# Side-chain changes in an antibody Fv modelled against a carrier domain-containing protein

Target, a carrier domain-containing protein or one domain of it: MSTIRELLTELTGTSEYAEKLSDDTDLAASGIDSGDLVRLILLVERHTGVEITAQDMEKLSTIADYERFLADRAGSAPQPGSA

Starting antibody Fv: VH: QVQLVQSGAEVKKPGASVKVSCKASGYTFTHYWLHWVRQAPGQGLEWMGNIGINSGRTNYAEKFKNRVTMTRDTSISTAYMELSRLRSDDTAVYYCARLEPLSEAAYWGQGTLVTVSS VL: DIVMTQSPLSLPVTPGEPASISCRSSQNLVFSNGINLLEWYLQKPGQSPQLLIYKASNRASGVPDRFSGSGSGTDFTLKISRVEAEDVGVYYCFQSLELPDTFGQGTKVEIK

Predicted complex (target, then binder):
């Protein structure tokens, strides 16, 4: 289970919801309200150490978006050999 | 690669303030939270708080919330921790750290000794 | 606040022998699917803390395999299978499940 699916499991209290979502499903359209989306962002920040700005949030709609975002932060400019 | 380099040791009198700096290099400073942790001589590690570098959002441990201010200057990749109304039991080494609880990444500054004595 | 309680607080060891350090949390540290947000740090004399174990049982890169972490929920153990002279220092458990983040009191490991 990916980090984002683990955080969704923590947020919802069940793995059933997180396991049924595809990586490309818009989370806002999947039955998660705006308050739960804010809580997800706070969980991501809390447990990865990465800060998510309001500008970042505009580009974070799906599990895949979050995974790509976290991967990009891990491979940021100071790691030129990662590619 | 990732480095956190802190300002030098300080000696202060009770009632004064101290501002410790932490200069980051080797990563994009604005992408991460930074933590401050202290350690009194012969004592354990004590978490003081953290700051989201881009937004300036902070979380402070209750013990410090009325005396600590955490800030940053993103133009010079530097975070600051200021502790006011110092007392002798604030004598400690103060660390900055970038921590990632779900991964092996943990980066600590070298520590800054602050001595508070009359 | 989650209180982290270590035992023993002082642990004299003979080189080549095993050592074991206990950490108990006042609240369950289980995060989804059995992940425990519990870390172990070593602070060698005169140095900054260094990460040994994350998620209760995962060794950080470069940490020798004589170090192992175990436990779940509220009870955690760090084991050193054969203590070496370079292992002296203070060991801390650390939780990051709830703010404020908190450390155990530390366990001083020393040769003798």
């Amino acid at each position: 289970m990916s980090t984002i699916r683990e955080l969704l499991t923590e947020l919802t209290g069940t793995s059933e919801y997180a396991e049924k979502l595809s990586d490309d499903t818009d989370l806002a359209a999947s039955g998660i309200d705006s308050g739960d989306l804010v809580r997800l962002i706070l969980l991501v920040e809390r447990h990865t150490g990465v800060e998510i700005t309001a500008q970042d949030m505009e580009k974070l709609s799906t599990i895949a978006d979050y995974e790509r975002f976290l991967a990009d932060r891990a491979g940021s400019a100071p790691q030129p050999g990662s590619a | 690669q990732v480095q956190l380099v802190q300002s030098g040791a300080e000696v202060k009198k009770p009632g004064a303030s101290v501002k410790v700096s932490c200069k980051a290099s080797g990563y994009t400073f604005t992408h991460y939270w930074l933590h401050w942790v202290r350690q009194a001589p012969g004592q354990g590690l004590e978490w003081m708080g953290n700051i989201g570098i881009n937004s300036g959002r902070t979380n402070y441990a209750e013990k410090f919330k009325n005396r600590v201010t955490m800030t940053r200057d993103t133009s010079i990749s530097t975070a600051y921790m200021e502790l006011s109304r110092l007392r002798s039991d604030d004598t400690a080494v103060y660390y900055c750290a970038r921590l990632e609880p779900l991964s092996e990444a943990a980066y600590w500054g070298q520590g800054t000794l602050v001595t508070v004595s009359s | 606040d989650i209180v982290m309680t270590q035992s023993p607080l002082s642990l004299p060891v003979t080189p080549g022998e095993p050592a074991s350090i206990s950490c108990r949390s006042s609240q369950n540290l289980v995060f989804s699917n059995g992940i425990n947000l519990l870390e172990w740090y070593l602070q060698k004399p005169g140095q900054s803390p260094q990460l040994l174990i994350y998620k209760a049982s995962n060794r950080a890169s470069g940490v020798p395999d004589r170090f192992s972490g175990s436990g779940s929920g509220t009870d955690f153990t760090l084991k050193i299978s054969r203590v070496e002279a370079e292992d002296v220092g203070v060991y801390y458990c650390f939780q990051s499940l709830e703010l404020p983040d908190t450390f155990g009191q530390g366990t001083k490991v020393e040769i003798k």

The site comprised helical target residues from Thr3 to Glu10 and from Leu42 to Thr48, the loops following them, and the region around Arg73. In the starting model, the heavy chain lay mainly along target His47 to Thr53, while the light chain met target Glu6 to Glu10, Arg46 and His47.

All structures and binding outcomes were computed predictions, not laboratory measurements. Each variant was made from, and compared with, the best design so far, called the template. Binder residues are labelled heavy or light and numbered sequentially along each chain.

## Heavy Tyr32His, Gly52Ala, Arg57Ala and Pro101Gly

Heavy Tyr32, changed to histidine, had rested against target Val50 and hydrogen-bonded to the Arg73 backbone. Heavy Gly52 and Arg57 both became alanine; the former had grazed target Glu51, and the latter had formed salt bridges with Glu45 and Glu51. Heavy Pro101, changed to glycine, had lain against target His47.

When assessed, this variant was predicted to fall far short of the template. It could not be placed reliably on the target. Lost charge pairing and a more flexible heavy CDR3 were plausible causes, but no single change could be blamed.

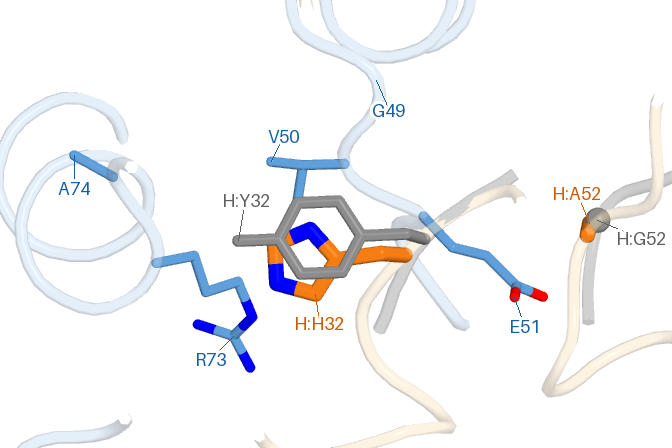
Heavy Tyr32His and Gly52Ala near target Val50, Glu51 and Arg73, with old side chains in gray, new ones in orange and target residues in blue. In every panel, a dashed line is a polar contact in that particular model; the description keeps to bonds found in a majority of the models.

## Light Phe31Tyr

This change added a hydroxyl to light Phe31, whose ring sat against target Leu7, Glu10 and His47.

The variant was expected to bind about as well as the template and was not adopted. Tyrosine kept the same packing and added a hydrogen bond to target His47. That bond may only have repaid the cost of taking the hydroxyl out of water.

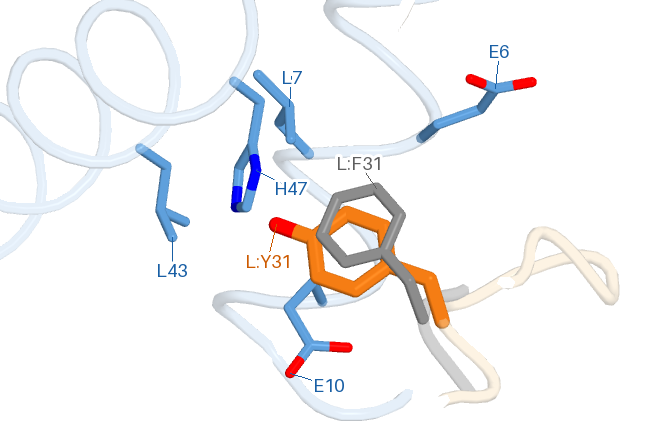
Light Phe31Tyr with target Leu7, Glu10 and His47.

## Heavy Ile53Glu

Heavy Ile53, in CDR2, hydrogen-bonded to target Glu51 through its backbone and was replaced with glutamate.

The binder bearing this change was predicted to stick far less well than the template. No dependable binding geometry emerged. The new carboxylate probably repelled target Glu51, the residue this loop was holding.

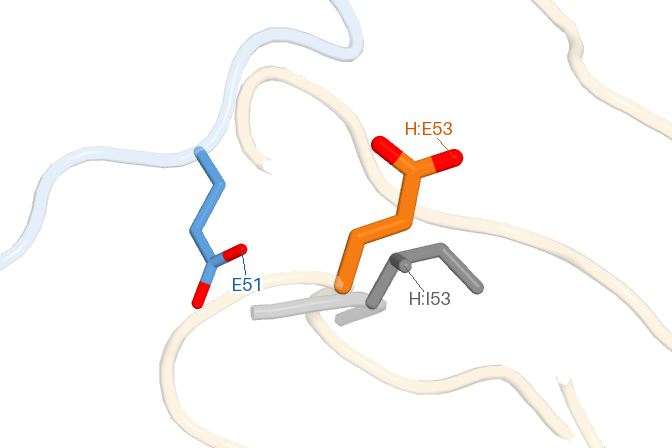
Heavy Ile53Glu beside target Glu51.

## Heavy Glu100Ser

Serine replaced heavy Glu100, a CDR3 residue that leaned on target Thr48.

With this change, predicted binding improved, and the variant became the template. Serine stayed against target Thr48 and gained a hydrogen bond to its backbone. A short, neutral hydroxyl probably suited this close approach better than a long, charged side chain.

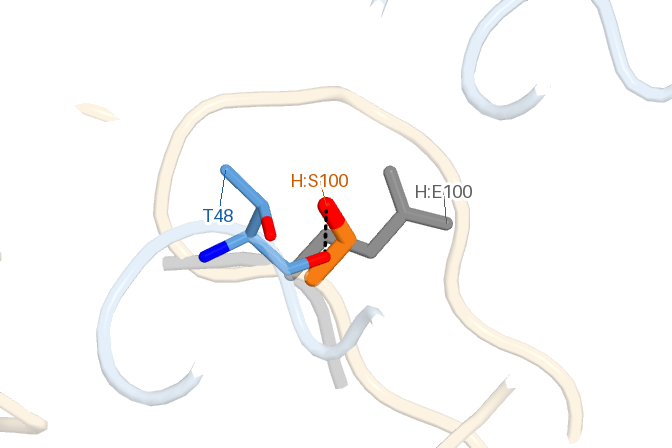
Heavy Glu100Ser beside target Thr48.

## Heavy Pro101Leu

Heavy Pro101, whose ring rested on target His47, was changed to leucine.

On assessment, the binder was predicted to underperform the template by a wide margin. Leucine made a backbone-to-backbone hydrogen bond with target His47, but the packing there disappeared. Heavy Tyr32 also stopped packing against target Arg73, as did light Ile35 against target Glu6. Proline restricts backbone rotation and may have held the loop in a shape that seated both chains.

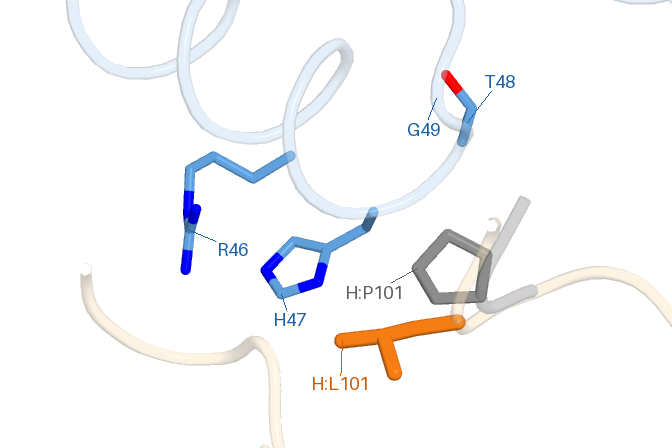
Heavy Pro101Leu with target Arg46 to Gly49.

## Heavy Tyr32Glu and Pro101Asp, light Ser32Asn and Leu37Phe

Acidic residues replaced heavy Tyr32, which contacted target Val50 and Arg73, and heavy Pro101, which contacted target His47. Asparagine replaced light Ser32, next to target Thr9 and Glu10, and phenylalanine replaced light Leu37, another neighbour of target His47.

The variant was expected to bind far less tightly than the template. Its position on the target was uncertain, so new contacts could not be assigned. Exchanging packing rings for carboxylates near an acidic surface was a likely liability, although the light-chain changes could also have contributed.

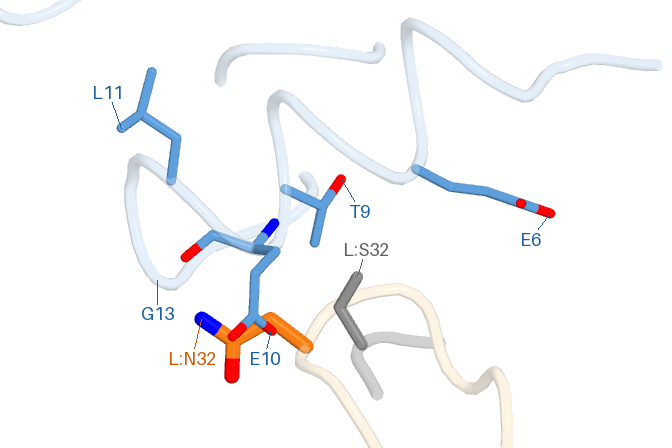
Light Ser32Asn near target Glu6, Thr9 and Glu10, with the variant superimposed on the template's pose.

## Heavy Trp33His

Histidine replaced heavy Trp33, which lay across target Glu45 and Glu51 and shared a backbone hydrogen bond with target Gly49.

The binder carrying this change was modelled as sticking far worse than the template. Histidine preserved those contacts and added a hydrogen bond to the target Gly49 backbone, while heavy Asn54 gained packing against target Glu51. However, heavy Arg57 lost its salt bridge to that glutamate. The larger indole may have helped arrange the charged side chains around it.

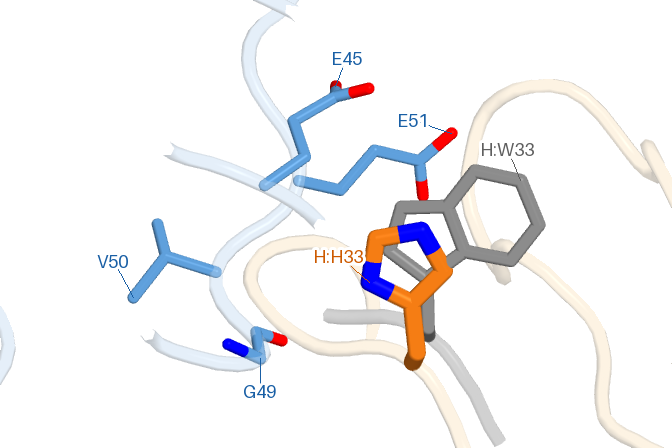
Heavy Trp33His with target Glu45, Gly49 and Glu51.

## Heavy Tyr32Asn, Ser100Gly and Leu102Phe, light Ser32Glu

Asparagine replaced heavy Tyr32 at target Val50 and Arg73, and glycine replaced heavy Ser100 at target Thr48. Heavy Leu102, which met target His47 through packing and a backbone hydrogen bond, became phenylalanine. Light Ser32, beside target Thr9 and Glu10, became glutamate.

For this combination, computed binding suffered greatly. Heavy Asn32 bonded to the target Gly49 backbone instead, heavy Gly100 made only glancing contact, and heavy Phe102 shifted to target Ala74. Light Glu32 found no consistent partner, perhaps repelled by target Glu10. Heavy Trp33 gained a hydrogen bond to target Glu45, but heavy His31 lost its bond to target Arg73 and heavy Arg57 its bridge to target Glu51. The disruption was too widespread to assign to one change.

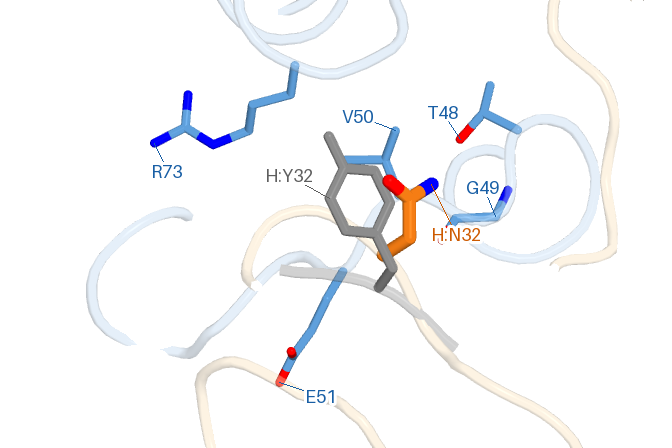
Heavy Tyr32Asn with target Gly49, Val50 and Arg73.

## Heavy Tyr32Asp and Leu102Ile, light Leu37Ile and Glu98Asp

Isoleucine replaced heavy Leu102 and light Leu37, both of which touched target His47. Aspartate replaced heavy Tyr32, at target Val50 and Arg73, and light Glu98, whose backbone bonded to target Arg46.

Once assessed, the binder was predicted to trail the template badly, and no trustworthy complex was obtained. Loss of the aromatic ring at heavy position 32 was again a possible cause, as was altered branching beside target His47.

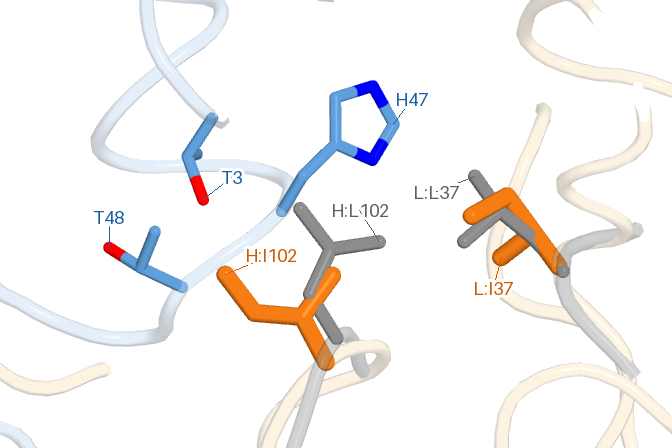
Heavy Leu102Ile and light Leu37Ile near target Thr3, His47 and Thr48, with the variant overlaid on the template's pose.

## Heavy Asn54Ser

Heavy Asn54, which touched target Thr53 and bonded through its backbone to target Glu51, was shortened to serine.

The variant was expected to bind more tightly than the template and took its place. Serine retained the backbone bond but no longer met target Thr53, and heavy Tyr32 lost its packing against target Arg73. These contacts did not explain the gain.

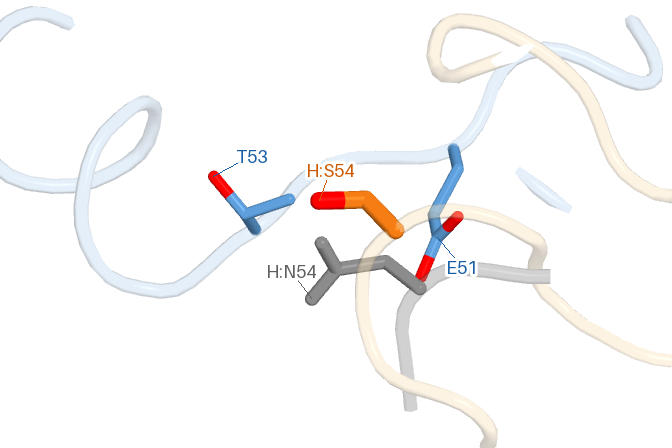
Heavy Asn54Ser with target Glu51 and Thr53.

## Light Leu97Tyr

Tyrosine replaced light Leu97, a CDR3 residue that only brushed target Arg46 and His47.

The binder bearing this change was predicted to stick about as well as the template, which was retained. Tyrosine reached target Glu10 and hydrogen-bonded to it. Competition from water may have left that bond with little net value.

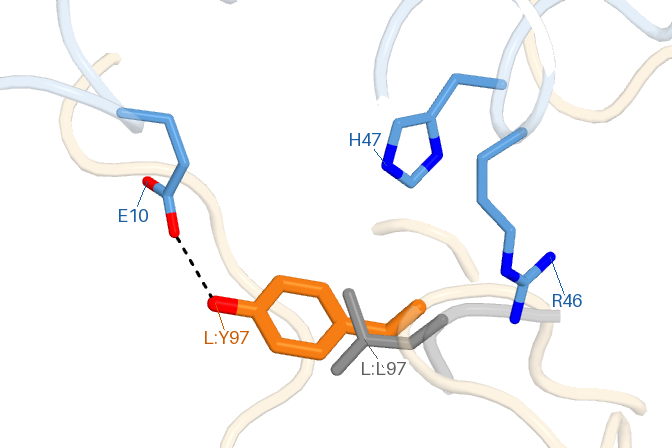
Light Leu97Tyr with target Glu10, Arg46 and His47.

## Heavy Trp33Asn

Heavy Trp33 was changed to asparagine. In the current template it hydrogen-bonded to target Glu45, besides covering Glu45 and Glu51 and pairing with the Gly49 backbone.

Here, predicted binding suffered severely. Of those contacts, only the backbone bond survived. Heavy Arg57 again lost its bridge to target Glu51, while light Asn33 picked up contact with target Met1. Together with the histidine variant, this suggested that a smaller polar group could not substitute for the broad indole.

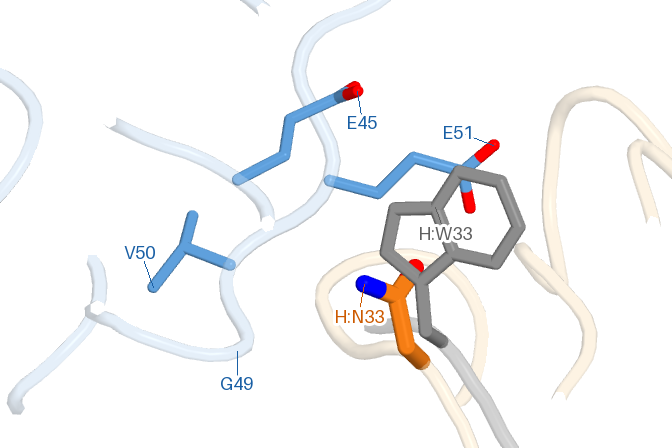
Heavy Trp33Asn with target Glu45, Gly49 and Glu51.

## Heavy Tyr32Phe, light Ser32Ile, Leu37Ile and Leu97Tyr

Phenylalanine replaced heavy Tyr32, which touched target Val50 and bonded to the Arg73 backbone. Isoleucine replaced light Ser32, then hydrogen-bonded to target Glu6 and Glu10, and light Leu37, at target His47. Light Leu97, at the fringe of target Arg46 and His47, again became tyrosine.

When assessed, the binder was predicted to outperform the template, and all four changes were carried forward. Heavy Phe32 gave up the hydrogen bond but lay against both target Val50 and Arg73. Light Ile32 met target Thr9 and Gly13 while keeping its backbone bond to Glu10, and light Ile37 remained at target His47. Light Tyr97 bonded to target Glu10 and, through its backbone, to Arg46. Added nonpolar packing may have helped, but only light Leu97Tyr had been tried alone, with little effect.

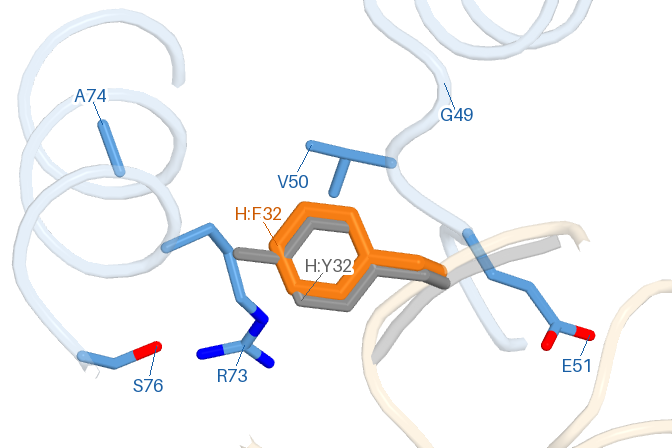
Heavy Tyr32Phe with target Val50, Arg73 and Ala74.

## Heavy Trp33Tyr and Gly52Tyr, light Phe31Leu and Leu99Gln

Tyrosine replaced heavy Trp33, at target Glu45, Gly49 and Glu51, and heavy Gly52, which skimmed target Glu51. Light Phe31, against target Leu7, Glu10 and His47, became leucine. Light Leu99, against target Arg46, became glutamine.

This variant was expected to bind much more weakly than the template, and its docking was unresolved. Loss of the indole, crowding where glycine had been and reduced light-chain packing were all possible explanations.

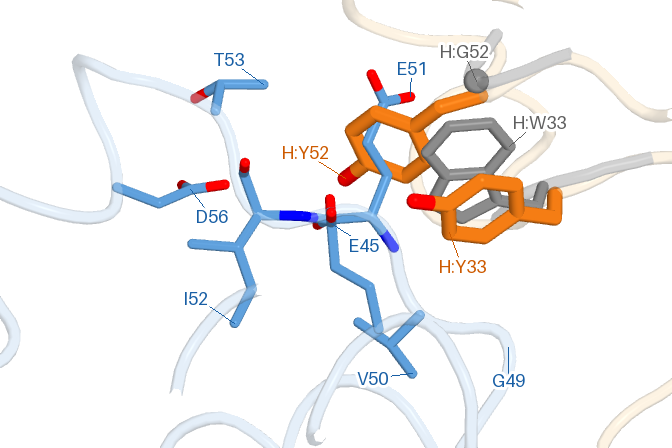
Heavy Trp33Tyr and Gly52Tyr near target Glu45, Glu51 and Thr53, with the variant placed in the template's pose.

## Heavy Phe32Lys

Lysine replaced heavy Phe32, whose ring contacted target Val50 and Arg73.

The binder with this change was predicted to stick far worse than the template. Lysine still touched target Arg73 but left Val50. Heavy His31 gained a hydrogen bond to target Asp56, whereas heavy Trp33 lost its bond to target Glu45 and heavy Arg57 its bridge to target Glu51. A flexible cation probably fitted poorly between a valine and an arginine, unsettling its neighbours.

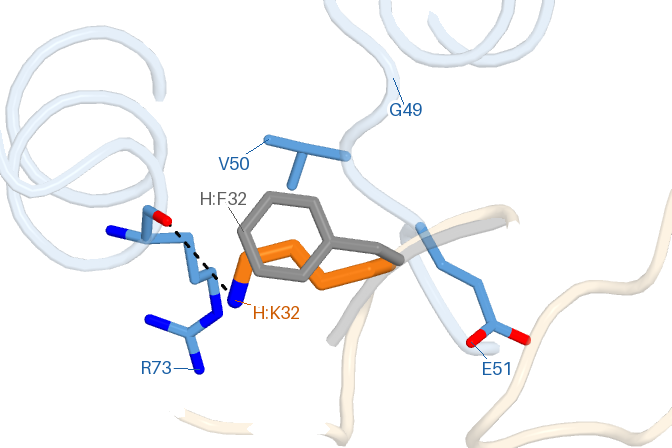
Heavy Phe32Lys with target Val50, Glu51 and Arg73.

## Heavy Ile53Leu, Gly56Asp and Arg57Leu, light Ser96Pro

Leucine replaced heavy Ile53, whose backbone bonded to target Glu51, and heavy Arg57, which bridged target Glu45 and Glu51 and bonded to the Ile52 backbone. Heavy Gly56, in marginal contact with target Glu51, became aspartate. Light Ser96, whose backbone bonded to target Arg46, became proline.

With these changes, modelled binding suffered, and the template was kept. Heavy Leu53 and light Pro96 preserved the backbone bonds, but heavy Asp56 and Leu57 made no lasting contact. Hydrogen bonds from heavy Trp33 to target Glu45 and from light Tyr97 to target Glu10 disappeared. Removing a positive charge and adding a negative one near the target glutamates probably contributed.

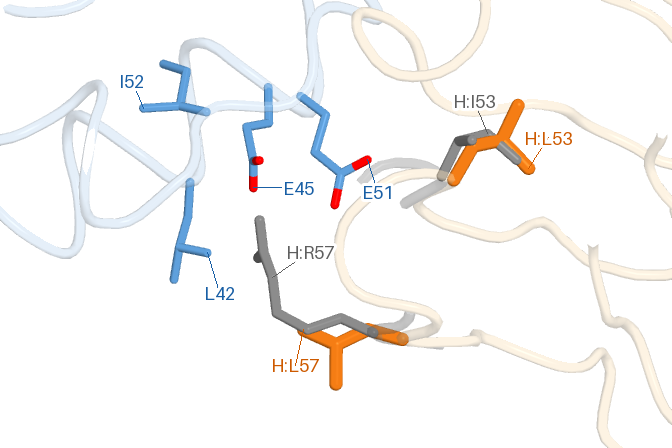
Heavy Arg57Leu and Ile53Leu with target Glu45, Glu51 and Ile52.

## The resulting design and what the predictions favored

The best design overall: VH: QVQLVQSGAEVKKPGASVKVSCKASGYTFTHFWLHWVRQAPGQGLEWMGNIGISSGRTNYAEKFKNRVTMTRDTSISTAYMELSRLRSDDTAVYYCARLSPLSEAAYWGQGTLVTVSS VL: DIVMTQSPLSLPVTPGEPASISCRSSQNLVFINGINILEWYLQKPGQSPQLLIYKASNRASGVPDRFSGSGSGTDFTLKISRVEAEDVGVYYCFQSYELPDTFGQGTKVEIK

It carried heavy Tyr32Phe, Asn54Ser and Glu100Ser with light Ser32Ile, Leu37Ile and Leu97Tyr. It was predicted to bind far better than the starting Fv, and its interface was modelled with confidence.

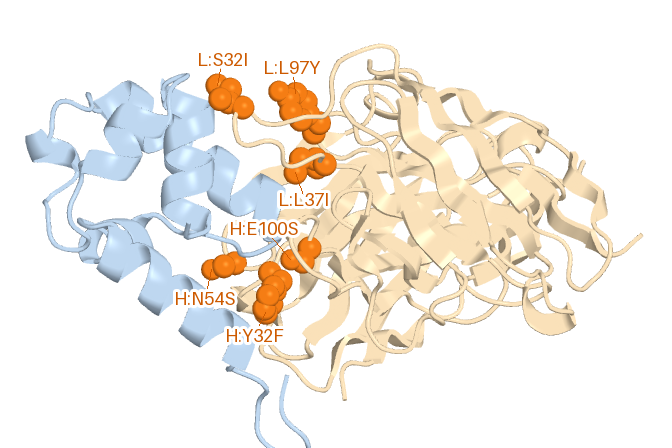
The whole final complex, with the target in pale blue, the binder in pale orange and side chains that differ from the start as orange spheres.

Around target Glu45 and Glu51, the predictions favored tryptophan at heavy position 33, arginine at heavy 57 and backbone hydrogen bonds from heavy 53 to 55, with serine preferred to asparagine at heavy 54. The case for arginine was indirect, since it was never changed alone. Target Val50 and Arg73 were best matched by phenylalanine or tyrosine at heavy 32. Target Thr48 suited a small hydroxyl side chain at heavy 100.

At target His47, the favored arrangement was proline at heavy 101, an aromatic ring at light 31 and aliphatic side chains at heavy 102 and light 37. Light Asp101, never varied, paired with target Arg46 alongside the light CDR3 backbone. Isoleucine at light 32 fitted against target Thr9 and Gly13, though it was tested only in combination.

The predictions argued against smaller polar residues at heavy 33, charge at heavy 32, new acidic residues near target Glu51 and replacement of heavy Pro101. They did not reliably reward an extra hydrogen bond, and favored designs that kept the aromatic packing and salt bridges intact.